# A helical minibinder on a cohesin domain

The starting design was a 73-residue minibinder that rested its fourth helix against strands and loops of a cohesin domain-containing protein from a Saprospiraceae bacterium. Every structure and outcome here was computed, and none has experimental confirmation.

Target sequence: MRGFLFFLCLSGLLLACQNSAPASEQGAETGVTTANQPPQNPNQELRIVLGDQTVQNGQQVCVEVEVHQFQQIMSMQYTLHWDPAVLRFDEVKGMNLKDLSANNFGTNAADQGRLTFSWFDQALKSISLPDGSKIYQVCFTAVGQSGSQSPLYIDGNPVVIEISNAAGEVIGFAARRARVSIP

Starting design: MDIKEFFEEVEKSVKSEKIKEEVKKRKEEYMRKPSVSILREFKELVKNHISKEEKKELWKLYLEFRVKNHKLF

Co-folded model of the target and the binder:
């Protein structure tokens, strides 16, 4: 049993030890999204944190997009998702990043629970921000019934996750999803 | 900037006739059958075959294209 657990640990540990490897769809941890493609610079990673929220039916909630390891970032793109049966998209606001405006977001499929994003520093010098900086908010009206919940998460479908640094290198990406609950 | 304008600007910025022909070929393929993969192949071609200064200008054009066109999805 020890040799079998060690061999299963090797297989399971390889899967779990490969949680630093490209486990492309889910990563090794529930609620964490990684880029679908290996980065050109695996030693640098942008991290995004989306915080859990509670909101009453019929009320508005805004989820902050909080960044960590935002160091010499040149460009970002990705896709944000939620359950449109639970949350209705209202707006993006609180833009607090150079060259960031409503024009950086695609709302064509917002009624399908999808928001696309693409940004770059137009001066091509890159931007650095302190850990925990909040660069925008996504606001929703809770349309789900009491007891329902929706994720809010980032992936690469259809706008592929691609983050670049000042050197023009594609870097690593990890995002922690939120749960938005209607009590 | 639309995708046709993007390919035309890239073609003008490239000095190598061989690379210009590759750019024209990828433009024709994209116009016939739009695909995210053709854009990625084009990005890789530009990245690997153009000077650092030319890369920066073409990278800016690419990023401008991304900001304009991701909204179509």

Along that helix, Lys56 and Lys60 lay against the target's Leu124, while Leu63, Glu64 and Val67 gathered around its Phe120. The binder's Arg66 hydrogen-bonded to target Gln77 and formed a salt bridge with Glu162. Farther along, His70 sat by the target's Thr116 strand, Lys71 met its Asn103, and the terminal Phe73 touched its Pro158. Each new design was made from, and compared with, the best so far, called the working design.

## The fourth helix and neighbouring position 40

The variant combining Arg40Leu, Leu63Val, Glu64Leu and Lys71Asn showed a predicted loss in affinity. No reliable pose emerged. Three replacements altered residues touching the target, including Lys71, which had hydrogen-bonded to the backbone of target Asn103, so none could be singled out.

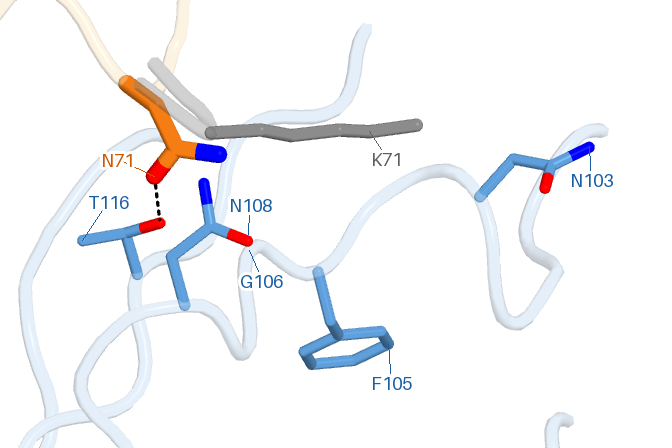
Binder Lys71Asn near target Asn103 and Gly106, with the old side chain gray, the new one orange and target residues blue. Only one of the repeated predictions is pictured each time, with dashes for its possible hydrogen bonds; some don't hold up in repeat predictions, and the text doesn't count them.

Introducing His70Pro was predicted to lower binding. His70 had hydrogen-bonded to target Thr116 through both side chain and backbone, and the variant could not be placed with confidence. Proline lacks a backbone amide hydrogen and strains helices, which may explain the loss.

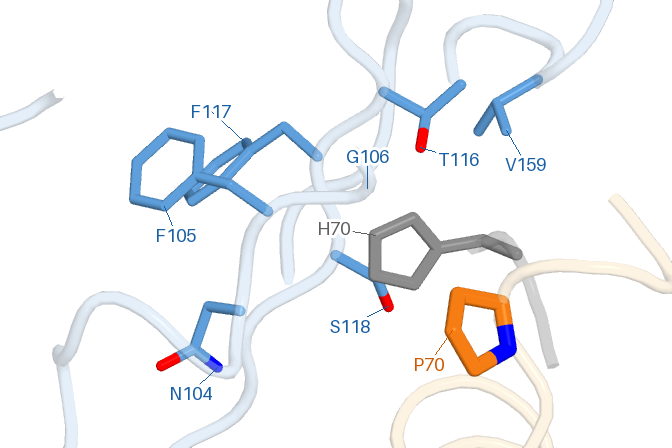
His70Pro beside target Asn104, Thr116, Phe117 and Ser118.

I judged Arg40Glu roughly neutral for predicted binding, and it was not kept. The pose shifted, but neither side chain at this third-helix position held a steady contact with the target, which probably made the charge reversal tolerable.

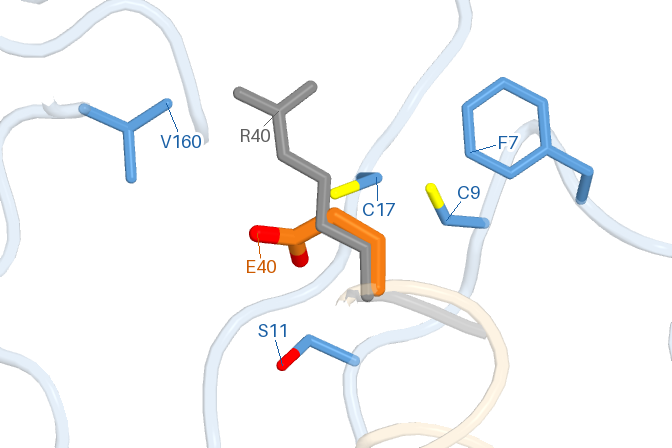
Arg40Glu, with the old binder laid onto the new pose, and target Phe7, Cys9, Cys17 and Val160.

With Val67Pro, modelled binding weakened. Valine had rested on target Ser118 and Phe120, and the proline design found no dependable pose. A proline here probably disturbed the helix that presented most of the interface.

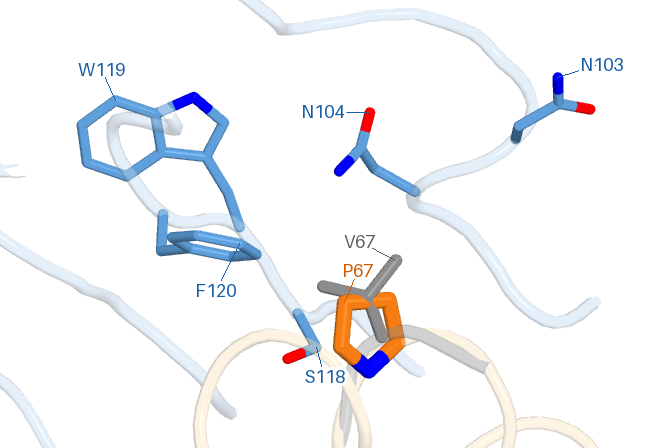
Val67Pro by target Ser118, Trp119 and Phe120.

Arg66His left the design a weaker predicted binder, with an uncertain pose. Histidine is shorter than arginine and mostly uncharged at neutral pH, so it probably could not reproduce the combined contacts with target Gln77 and Glu162.

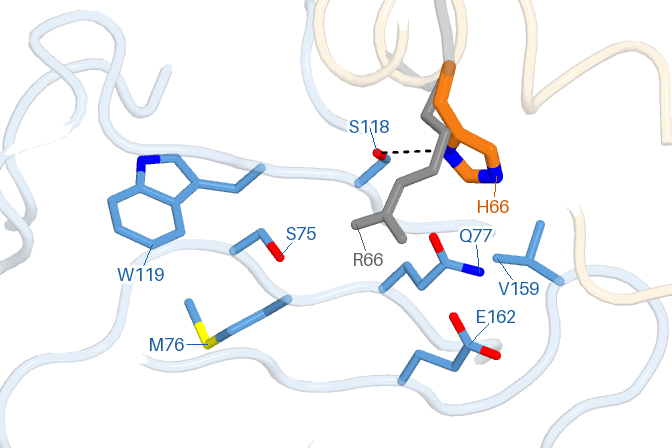
Arg66His near target Ser75, Gln77 and Glu162.

The His70Ala variant showed a large predicted gain in affinity and became the working design. Histidine had touched target Phe105, Thr116 through Ser118, and Val159, and bonded to the Asn104 backbone. Alanine kept only the backbone hydrogen bond to Thr116. The pose shifted, and the binder's Lys71 and Leu72 gained hydrogen bonds to Asn103 and Asn108, respectively. The smaller side chain apparently let the helix end settle better: a residue with many contacts can still be in the way.

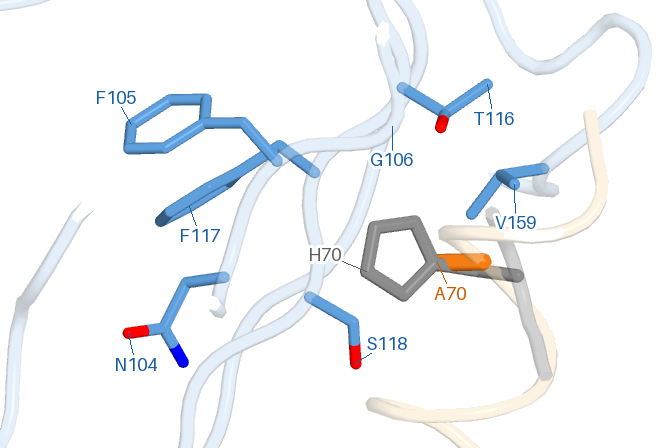
His70Ala by target Phe105, Thr116, Ser118 and Val159.

Introducing Lys56Phe, Leu63Tyr, Glu64Asp and Arg66Lys together was predicted to lower binding sharply. The original residues had met target Leu124, Phe120, Gln77 and Glu162, and the variant had no trustworthy pose. Even conservative replacements change reach, though the responsible ones could not be identified.

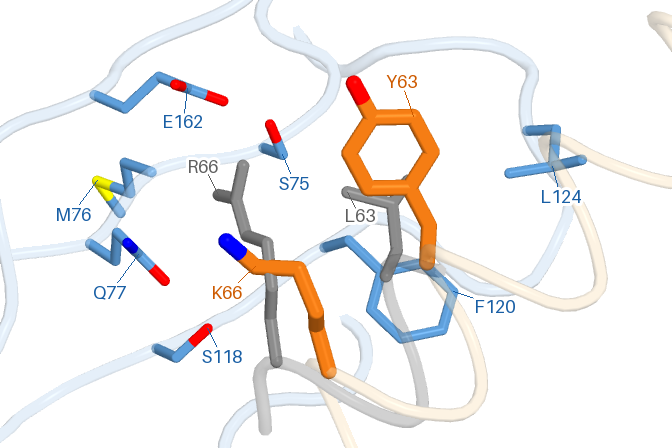
Arg66Lys and Leu63Tyr, laid onto the earlier design's pose, near target Gln77, Phe120 and Glu162.

I rated Ala70Gly a major setback for predicted binding. Glycine kept the backbone hydrogen bond to target Thr116, so the contacts did not explain the loss. Its flexibility may have loosened a helical turn that alanine supported.

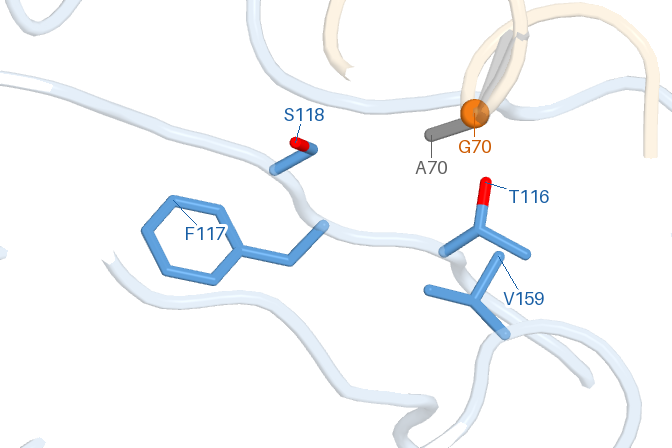
Ala70Gly beside target Thr116, Phe117, Ser118 and Val159.

With Ala70Trp, modelled binding weakened greatly. Alanine's bonded position beside target Thr116 gave way to an uncertain pose, plausibly because the indole ring could not fit. Together, the variants at position 70 suggested a need for something both small and helix-friendly.

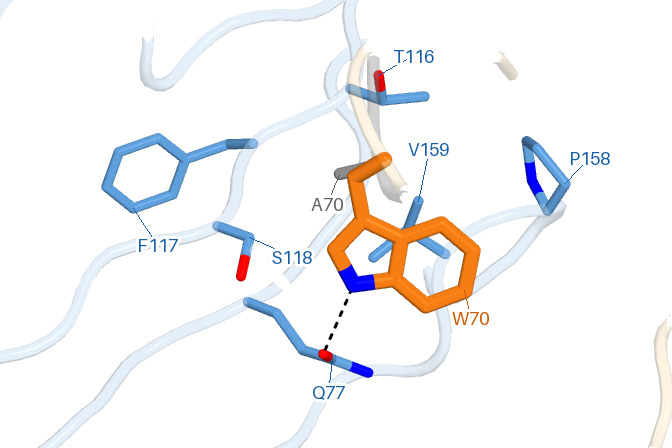
Ala70Trp near target Thr116, Ser118, Pro158 and Val159.

## Around target Met74 and Leu124

Trp59Met left the design a much stronger predicted binder and was carried forward. Tryptophan had only grazed target Met74, Leu124, Ser164 and Gly168, whereas methionine packed against Met74. Its flexible, nonpolar chain probably fitted where a rigid ring could not. At the helix's far end, the binder's Phe73 gained a backbone-to-backbone hydrogen bond with Asn108 and contact with Thr116.

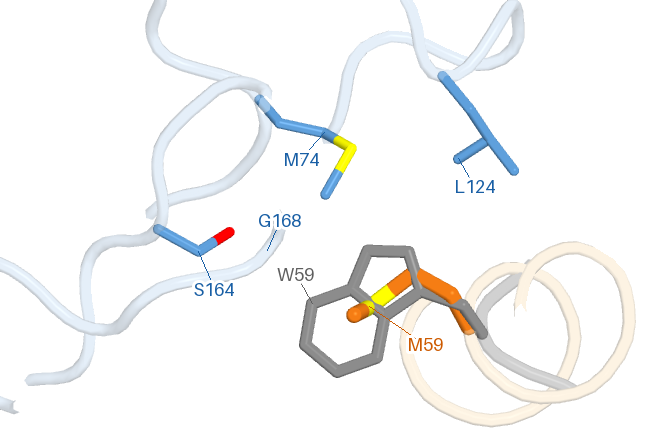
Trp59Met among target Met74, Leu124, Ser164 and Gly168.

The Lys56Arg variant showed a large predicted loss in affinity. Lysine had by then only brushed target Leu124, while arginine packed against it and hydrogen-bonded to the Ala123 backbone. However, the pose shifted. Despite some new contacts, the binder lost Arg40's salt bridge to Glu162, which the working design had acquired, along with Leu63's contact with Ser75 and Phe73's bond to Asn108. Those losses may have outweighed the local gain.

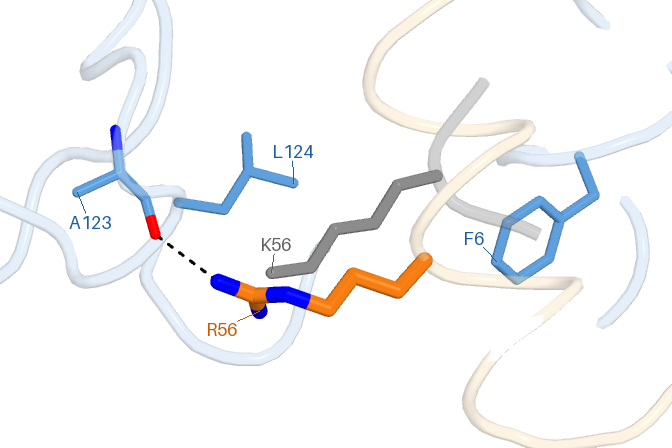
Lys56Arg, with the old binder laid onto the new pose, near target Ala123 and Leu124.

Introducing Glu9Leu, Tyr30Phe, Glu44Asp and Lys56Arg together was predicted to raise binding, and all four entered the working design. Arg56 made the same contacts with target Ala123 and Leu124, this time without a shift in pose. Positions 9 and 30 had no steady target contact, and Asp44 merely skimmed target Gln40, to which Glu44 had hydrogen-bonded. The accompanying replacements may have helped the binder accommodate arginine, but their separate contributions were unknown.

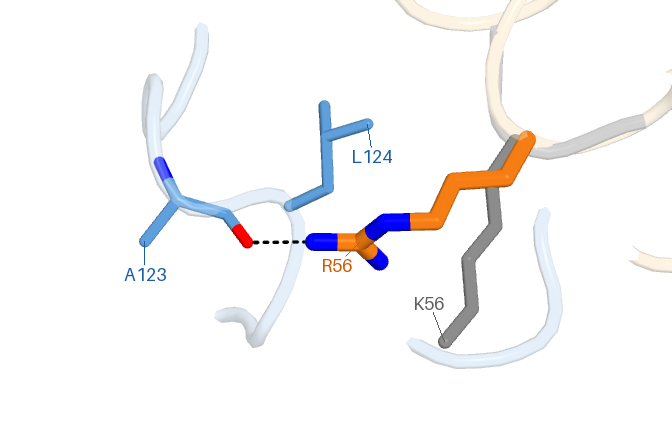
Lys56Arg beside target Ala123 and Leu124.

## Around target Glu162 and the helix ends

I considered the combination of Leu9Glu, Met59Trp, Arg66Gln and Ala70His far poorer for predicted binding. Gln66 kept a hydrogen bond to target Gln77 but lost the Glu162 salt bridge, and Trp59 gave up the packing on Met74. His70 regained many old contacts, while the pose shifted and the binder's last two residues lost their backbone bonds to Asn108 and Ala109. This agreed with the single replacements at 59 and 70 without isolating a cause.

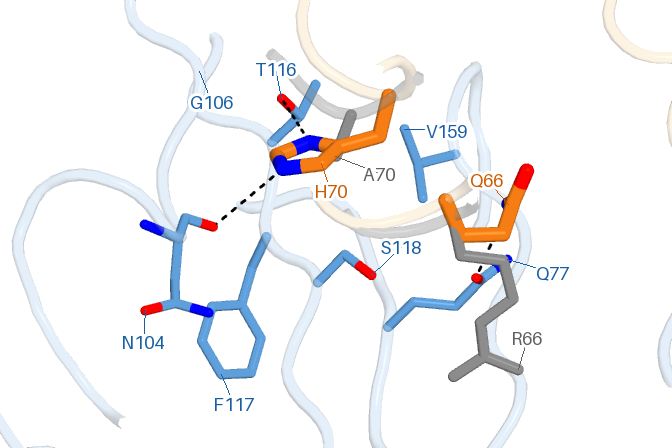
Ala70His and Arg66Gln near target Gln77, Asn104, Thr116 and Ser118.

With Arg40Tyr, Arg66Ala, Leu72Arg and Phe73Ile, modelled binding weakened greatly. Both salt bridges to target Glu162 disappeared, and the pose shifted. Arg72 kept the backbone bond to Asn108, while Ile73 touched Pro158 and Val159 but lost the bond to Ala109. Removing both positive partners of Glu162 was a plausible, unproven cause.

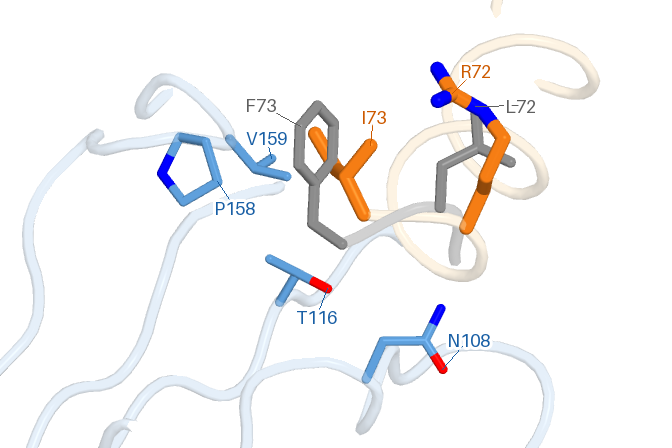
Phe73Ile and Leu72Arg near target Asn108, Pro158 and Val159.

Arg40Leu alone left the design a weaker predicted binder. Leucine made no steady contact where arginine had paired with target Glu162. Met59's packing and Phe73's bond to Ala109 also vanished, although Ala70 and Lys71 gained contacts. Set beside the neutral Arg40Glu result, this suggested that arginine mattered once the pose allowed its salt bridge.

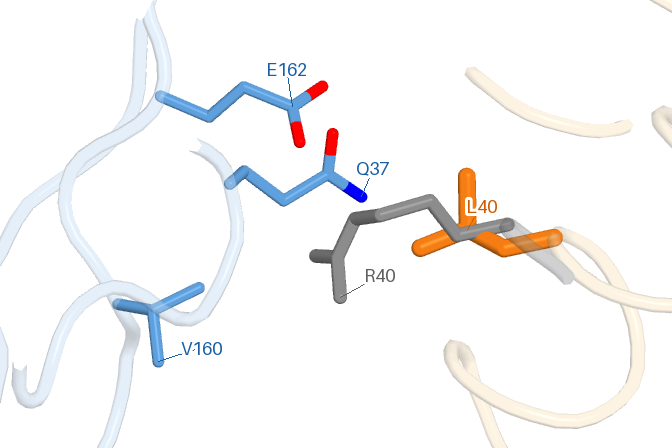
Arg40Leu near target Gln37, Val160 and Glu162.

The variant combining Lys55Phe, Arg66Glu, Lys71Glu and Phe73Gln showed a large predicted loss in affinity. It adopted a different pose, in which Glu66 hydrogen-bonded to target Gln77 and Ser118 but, being negative, offered Glu162 no salt bridge. Glu71 and Gln73 lost the backbone bonds to Asn108 and Ala109, and Phe55 scarcely reached Leu124. The loss could not be assigned to one replacement.

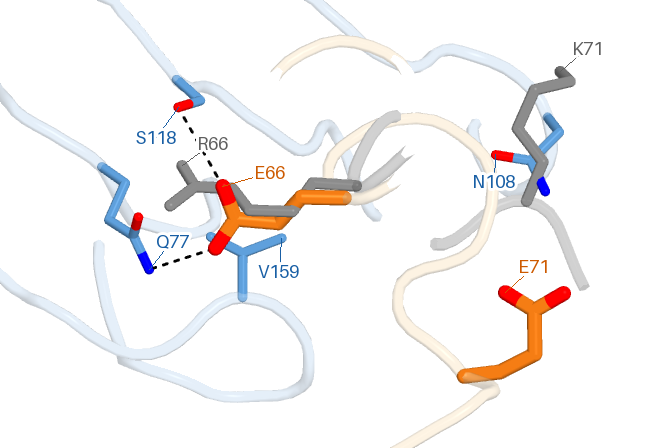
Arg66Glu and Lys71Glu, with the old binder laid onto the new pose, near target Gln77, Asn108 and Ser118.

Introducing Lys60Arg was predicted to leave binding about the same, and it was not kept. Both side chains only brushed target Leu124, and the sole addition was Lys71 touching Asn103. This peripheral position seemed to accept either long, positive residue.

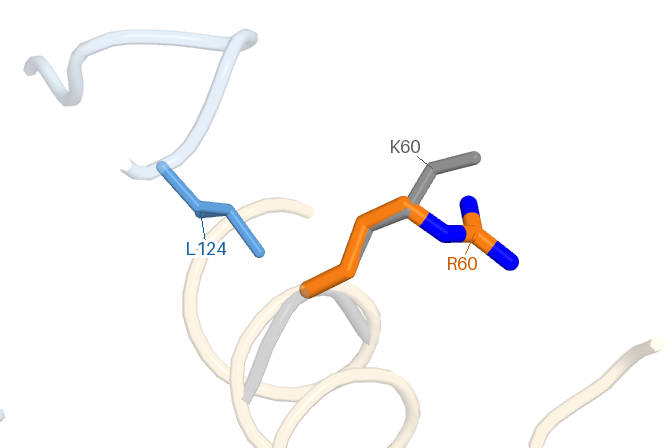
Lys60Arg beside target Leu124.

I counted Tyr62Phe, Lys71Arg, Leu72Ile and Phe73Leu together as a heavy loss for predicted binding. Phe62 lacked the hydroxyl through which tyrosine had bonded to target Glu162. Arg71 traded Asn108 for Asn103, Ile72 kept its backbone bond, and Leu73 lost the bond to Ala109. The pose shifted, also breaking Arg40's salt bridge and Met59's packing. Chemically mild replacements had collectively disturbed much of the interface.

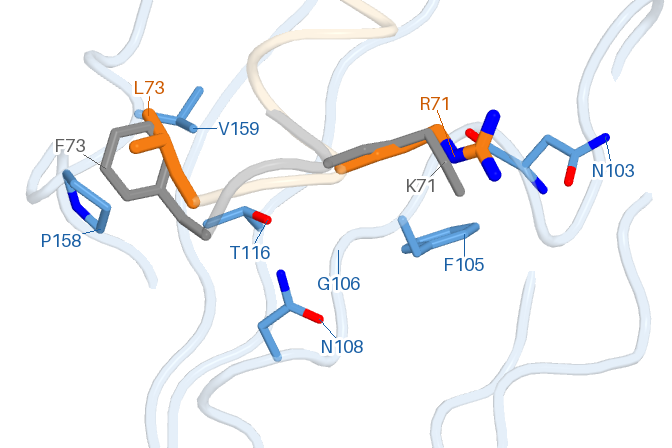
Phe73Leu and Lys71Arg near target Asn103, Asn108, Pro158 and Val159.

## The whole interface

The best design overall carried Glu9Leu, Tyr30Phe, Glu44Asp, Lys56Arg, Trp59Met and His70Ala. It was predicted to bind far better than the start, with a confidently modelled interface.

Final design: MDIKEFFELVEKSVKSEKIKEEVKKRKEEFMRKPSVSILREFKDLVKNHISKEEKRELMKLYLEFRVKNAKLF

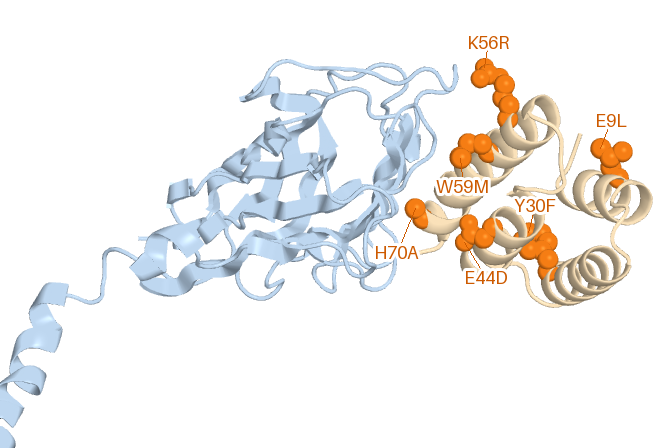
The final complex, with the target pale blue, the binder pale orange and side chains that differ from the start as orange spheres.

The predictions favored an unbroken fourth helix with alanine at position 70, its backbone bonded to target Thr116, and flexible methionine at 59 against target Met74. They also favored surrounding target Glu162 with positive charges from Arg40 and Arg66 and a hydroxyl from Tyr62, although Tyr62 was never changed alone.

In the favored pose, nonpolar Leu63 and Val67, together with Glu64, covered target Phe120. The backbone of binder residues 71 to 73 bonded to target Asn108 and Ala109, with Phe73 against Pro158. Arg56 reached target Ala123 and Leu124, but was favored only alongside its companion replacements.

The predictions argued against proline at 67 or 70, glycine or bulky rings at 70, tryptophan at 59, and removing the arginines that paired with Glu162. New local contacts were generally a poor trade when they came with the loss of these anchors.